# A nanobody against a Pseudomonas zinc-finger protein

The target was a transcription factor zinc-finger domain-containing protein from Pseudomonas.

Target sequence: MLMTLDCPRCQQGHIRPMRIISTQELIWVCEECEASWVSQNAISKNSFEDYGTVMESKGLKPLWSELEPQ

Starting nanobody, numbered sequentially along the chain: QVQLQESGGGLVQAGESLRLSCAASGGTFSTYRMGWFRQAPGKEREFVASITPFGVLNYAMDFVKGRFTISRDNSKNTLYLQMNSLKPEDTAVYYCAAQKLFRSSGSEDSYDYWGQGTQVTVSS

All structures and outcomes described here are computed predictions, unverified by measurement.

## The surface around target W64 and E31

The first candidate changed F to Y at position 54, in CDR2, and binding was predicted to be impaired. The phenylalanine had rested against target M18, W64, L67 and P69. Tyrosine kept three of these contacts but met L67 through a hydrogen bond to its backbone. This largely nonpolar patch may have been a poor home for a hydroxyl, despite new CDR3 contacts with target E34.

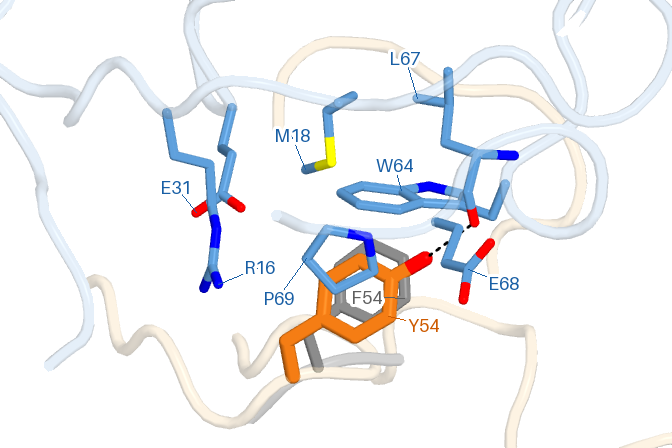
F to Y at position 54 near target M18, W64, L67 and P69, with the old side chain gray, the new one orange and target residues blue. Dashes in these pictures mark polar contacts in a single prediction; some don't hold up in repeat predictions, and the text doesn't count them.

With F to Y at position 102 and S to T at position 104, both in CDR3, affinity was expected to fall, and the model found no reliable complex. F102 had sat among target V29, E31, E34, Y51, W64 and L67, while S104 was peripheral. An added hydroxyl may have crowded that pocket, but the replacements were not tested separately.

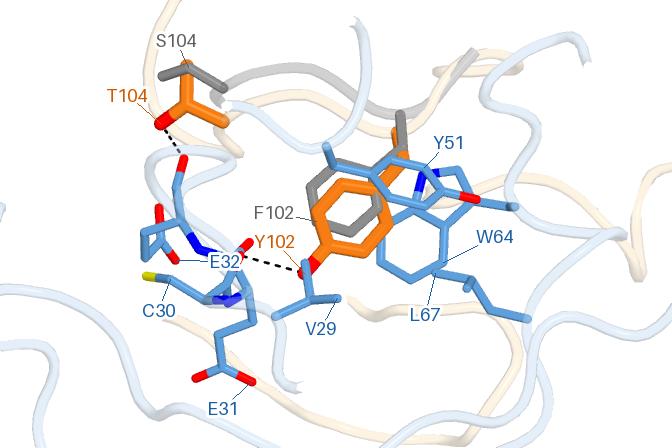
F to Y at position 102 and S to T at position 104, with target V29, E31, Y51 and W64.

Modelled with V to S at position 56, in CDR2, the nanobody appeared to bind more strongly. Valine had merely leaned against target E31, whereas serine formed a hydrogen bond with it. A small hydroxyl donor plausibly suited the acidic neighbor better than a hydrocarbon did. This candidate became the parent, the design on which further replacements were made.

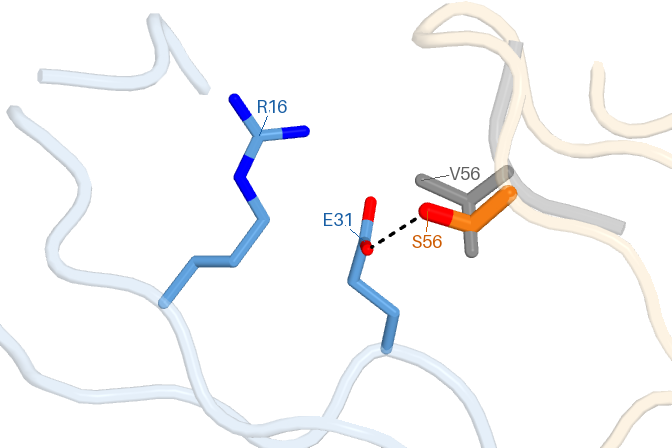
V to S at position 56, beside target R16 and E31.

Combining P to S at position 53, N to T at 58, F to W at 102 and S to G at 104 put predicted binding far below the parent's. No trustworthy arrangement emerged. P53 had contacted target W64, and N58 had hydrogen-bonded to target E32. Tryptophan may have overfilled the pocket around position 102, although any of the four could have contributed.

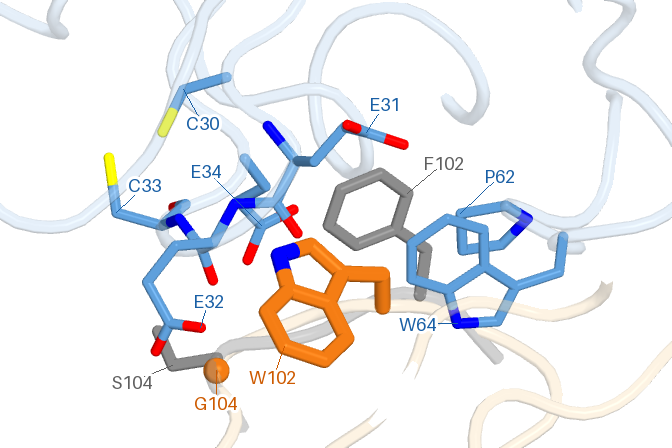
F to W at position 102 and S to G at 104, laid onto the parent's pose near target E31, E32, E34 and W64.

## CDR1 and CDR3 along target E32 and P62 to S65

The modelled complex suggested that L to T at position 101 left binding about the same. Leucine had touched target P62 and L63, and the shorter threonine reached only P62. The L63 contact therefore seemed dispensable. The parent kept its leucine.

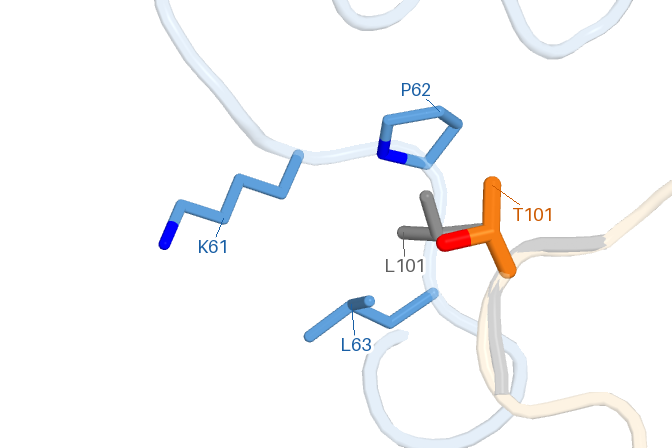
L to T at position 101, beside target P62 and L63.

With T to P at position 31, in CDR1, and S to R at 105, in CDR3, the predicted interface was likely worse than the parent's. Proline only grazed target S65, on which threonine had rested. Arginine gained a salt bridge to target E32 and a hydrogen bond to target Q12, but S105's two hydrogen bonds to E32 disappeared, as did the salt bridge from binder R33. The two arginines may have competed for one carboxylate.

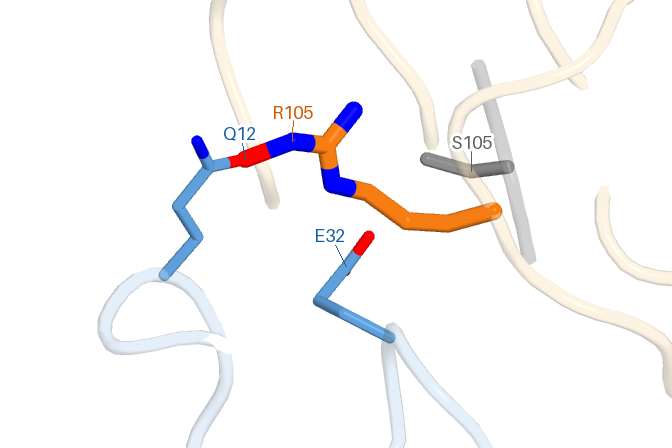
S to R at position 105, with target Q12 and E32.

Under T to D at position 31 and F to L at 102, predicted binding improved. Aspartate kept the contact with target S65. Leucine gave up target V29 and L67 but retained the rest of the pocket and the backbone hydrogen bond to target P62. Binder T52, S56 and S104 gained contacts with target E31, R16 and E34, respectively. A smaller residue at 102 may have let the loops settle closer, though this pair alone could not establish that. Both replacements passed into the new parent.

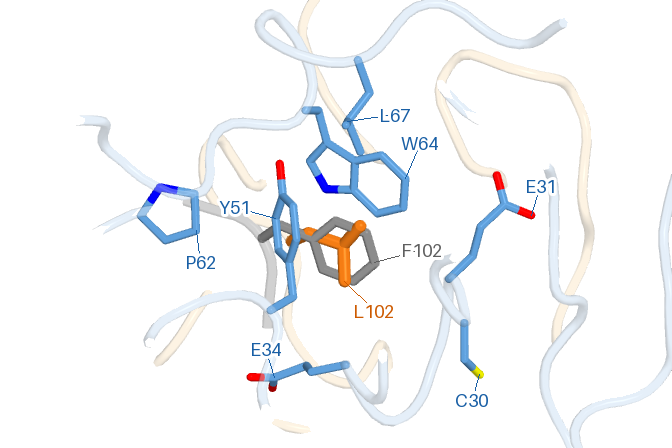
F to L at position 102, among target E31, E34, Y51, P62, W64 and L67.

With R to K at position 33, in CDR1, affinity was expected to stay roughly level. Lysine preserved the salt bridge to target E32 and the contact with target W64, but lacked arginine's hydrogen bond to the target E31 backbone. A positive charge on a long side chain seemed to be what mattered. The parent was unchanged.

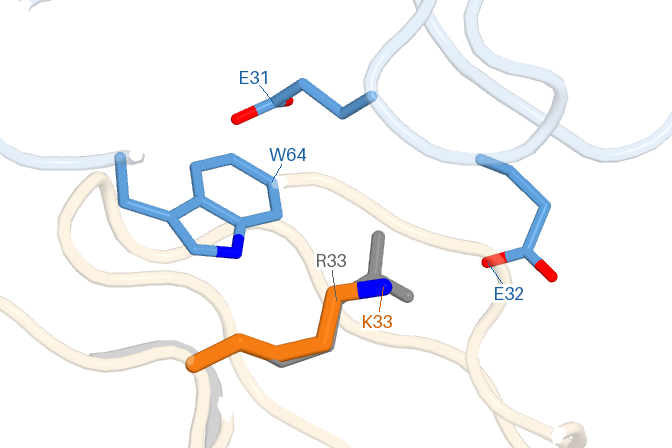
R to K at position 33, with target E31, E32 and W64.

A candidate carrying D to N at position 31, R to K at 33, L to T at 101 and G to F at 106 was seemingly a stronger binder in the model. N31 still met target S65, T101 touched only target P62, and K33 this time kept all of arginine's interactions. In CDR3, where glycine had scarcely reached target E32, F106 lay against both E32 and Q12. Binder N58 gained a hydrogen bond to the Q12 backbone, while S104 lost its bond to target E34.

The replacements at 33 and 101 had each been neutral alone, so the added surface at 106 was a plausible source of the gain. Removing a negative charge at 31, facing an acidic target, could also have helped. All four were carried forward.

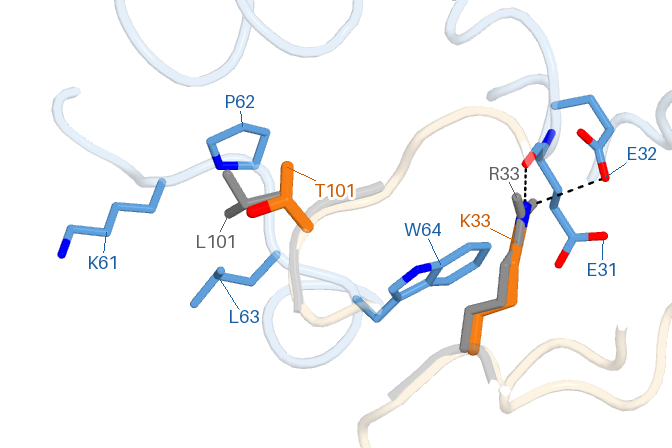
R to K at position 33 and L to T at 101, near target E31, E32, P62, L63 and W64.

## The residues flanking target W64 and E32

The combination of T to Y at position 52, F to E at 54, Q to K at 99 and L to V at 102 ranked far below the parent in predicted binding. The model could not place it with confidence. All four original residues had engaged target W64, Q99 through a hydrogen bond. Disturbing them together, and bringing a charge to the nonpolar patch under position 54, probably undermined the center of the interface.

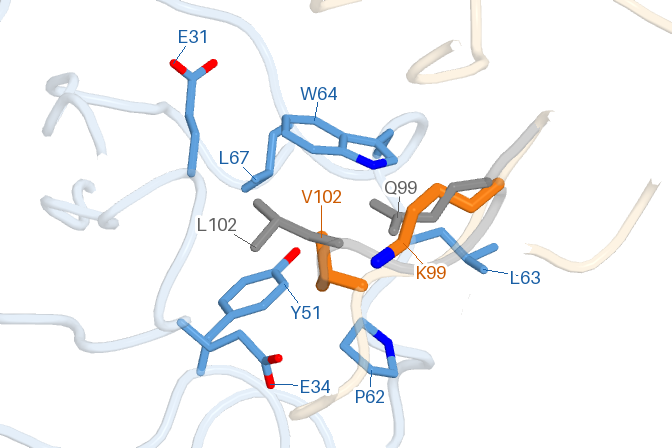
L to V at position 102 and Q to K at 99, laid onto the parent's pose near target E31, Y51, P62 and W64.

Modelling suggested that P to F at position 53 with S to G at 105 greatly loosened binding, leaving no dependable pose. The compact proline had lain against target W64, where phenylalanine might not fit. Glycine removed the hydroxyl that had bonded to target E32 and probably made CDR3 more flexible. Either could have been responsible.

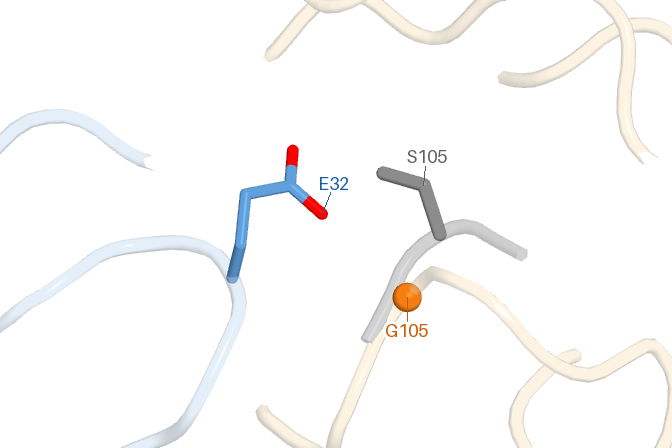
S to G at position 105, beside target E32.

For S to A at position 50, F to L at 54, S to L at 104 and F to S at 106, the computed interface was likely much worse than the parent's, and its geometry was uncertain. S50 had been marginal, and S104 had bound target E32 backbone to backbone. The larger loss was plausibly the two rings: F54 had spanned target R16, M18, W64, L67 and P69, and F106 had covered target Q12 and E32.

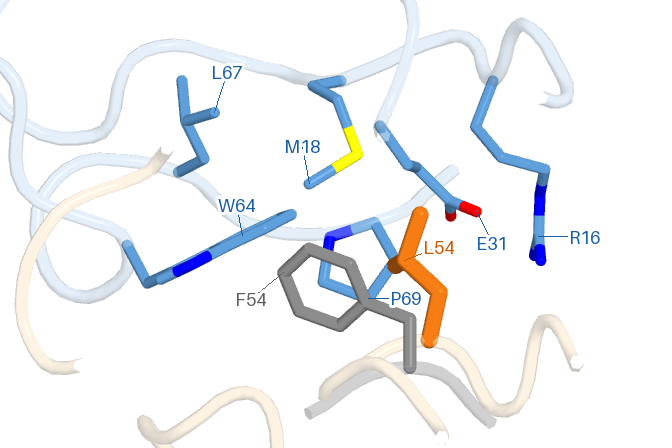
F to L at position 54, with target R16, M18, W64, L67 and P69.

Under K to F at position 33 alone, predicted binding was severely impaired, and no convincing complex formed. Phenylalanine could supply neither the salt bridge to target E32 nor the hydrogen bond to the target E31 backbone. Given the near equivalence of arginine and lysine, this pointed to a need for a flexible, positive side chain.

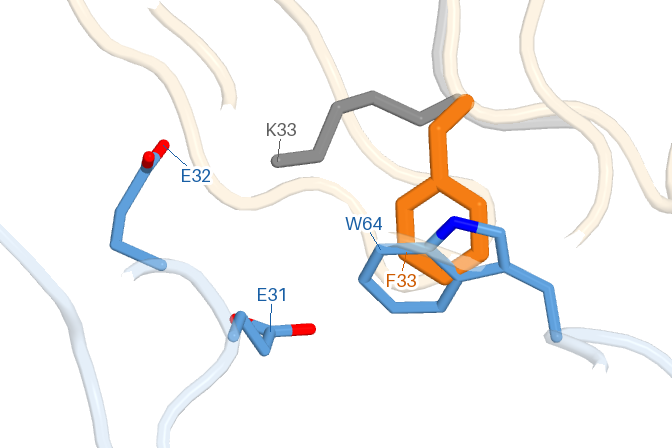
K to F at position 33, laid onto the parent's pose beside target E31, E32 and W64.

## Target Q12, R16 and the pocket beside Y51

With L to P at position 57 and N to S at 58, both in CDR2, affinity was expected to decrease. L57 had only brushed target H14, and proline made no lasting contact. S58 still bonded to target E32 but missed the Q12 backbone. Binder T52 also lost its hydrogen bond to target E31, and F54 lost its hold on target R16, suggesting that the loop had shifted.

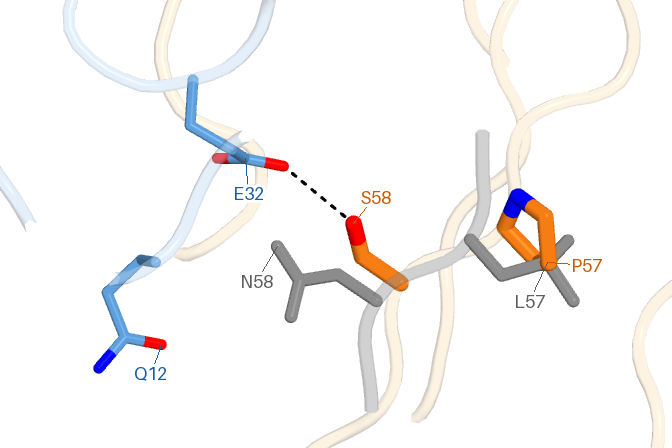
N to S at position 58 and L to P at 57, with target Q12 and E32.

The candidate restoring L to F at position 102 appeared, in the model, a much weaker binder. Phenylalanine kept all of leucine's contacts and added target L67. However, binder K33 lost its hydrogen bond to the target E31 backbone, and F54 lost contact with target R16. The larger ring may have propped the other loops away. This single replacement showed that leucine was favored in this parent, despite touching less of the target.

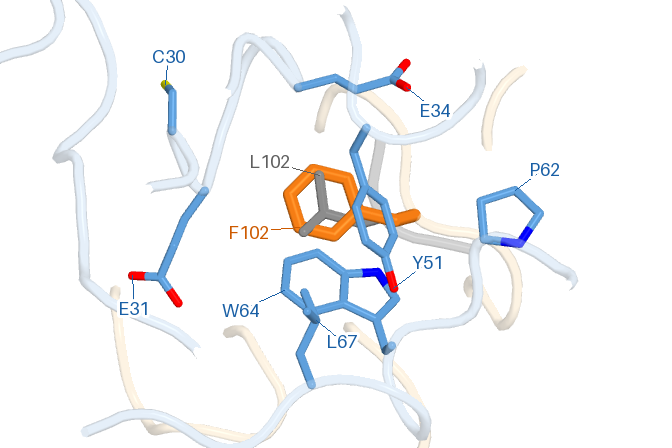
L to F at position 102, among target E31, E34, Y51, W64 and L67.

Together, P to I at position 53, G to L at 55, L to P at 102 and S to P at 105 fell far below the parent in predicted binding, with no credible pose. Proline has no backbone NH to donate, which could have disrupted the backbone bonds from 102 to target P62 and from 105 to target E32. The bulkier residues at 53 and 55, near target W64 and R16, might also have distorted CDR2.

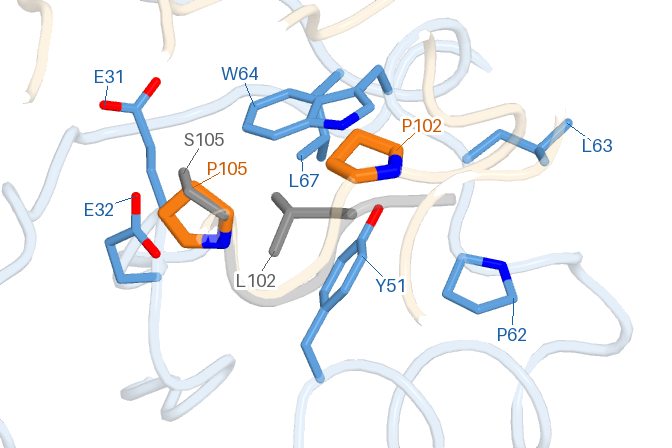
L to P at position 102 and S to P at 105, laid onto the parent's pose near target E32, Y51, P62 and W64.

## What the target asks of a binder

The best design differed from the start by N31, K33, S56, T101, L102 and F106. It had a confidently modelled interface and was predicted to bind far better than the starting nanobody.

Final sequence: QVQLQESGGGLVQAGESLRLSCAASGGTFSNYKMGWFRQAPGKEREFVASITPFGSLNYAMDFVKGRFTISRDNSKNTLYLQMNSLKPEDTAVYYCAAQKTLRSSFSEDSYDYWGQGTQVTVSS

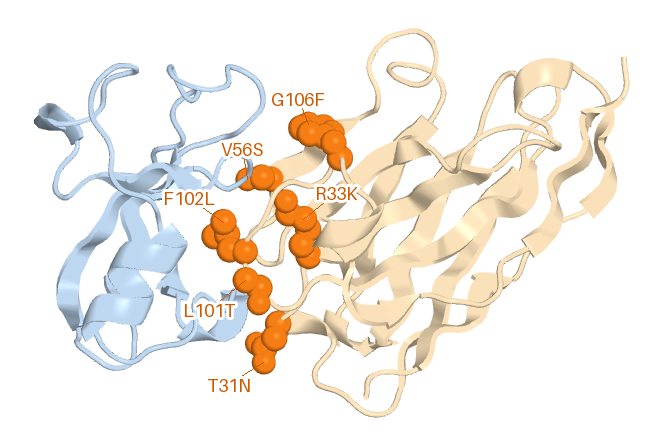
The final complex, with the target pale blue, the binder pale orange and side chains that differ from the start as orange spheres.

The predictions favored a binder that surrounded target W64 with positions 33, 52 to 54, 99, 100 and 102, and anchored CDR3 through backbone bonds to target P62 and W64. They preferred phenylalanine to tyrosine at 54, and leucine to phenylalanine in the pocket at 102. Against target E31 and E32 they favored lysine or arginine at 33 and serine at 56. Less directly, they supported N58 and S105 as hydrogen-bonding partners for target E32, and a ring at 106 over target Q12. Position 101 accepted leucine or threonine, and position 31 kept its contact with several small polar residues.

The predictions argued against an aromatic residue at 33 and added bulk at 102. A second positive charge beside target E32, replacement of binder P53 and new prolines in the loops also fared poorly, though only in combinations. An extra contact was no gain when it came at the expense of those made by neighboring loops.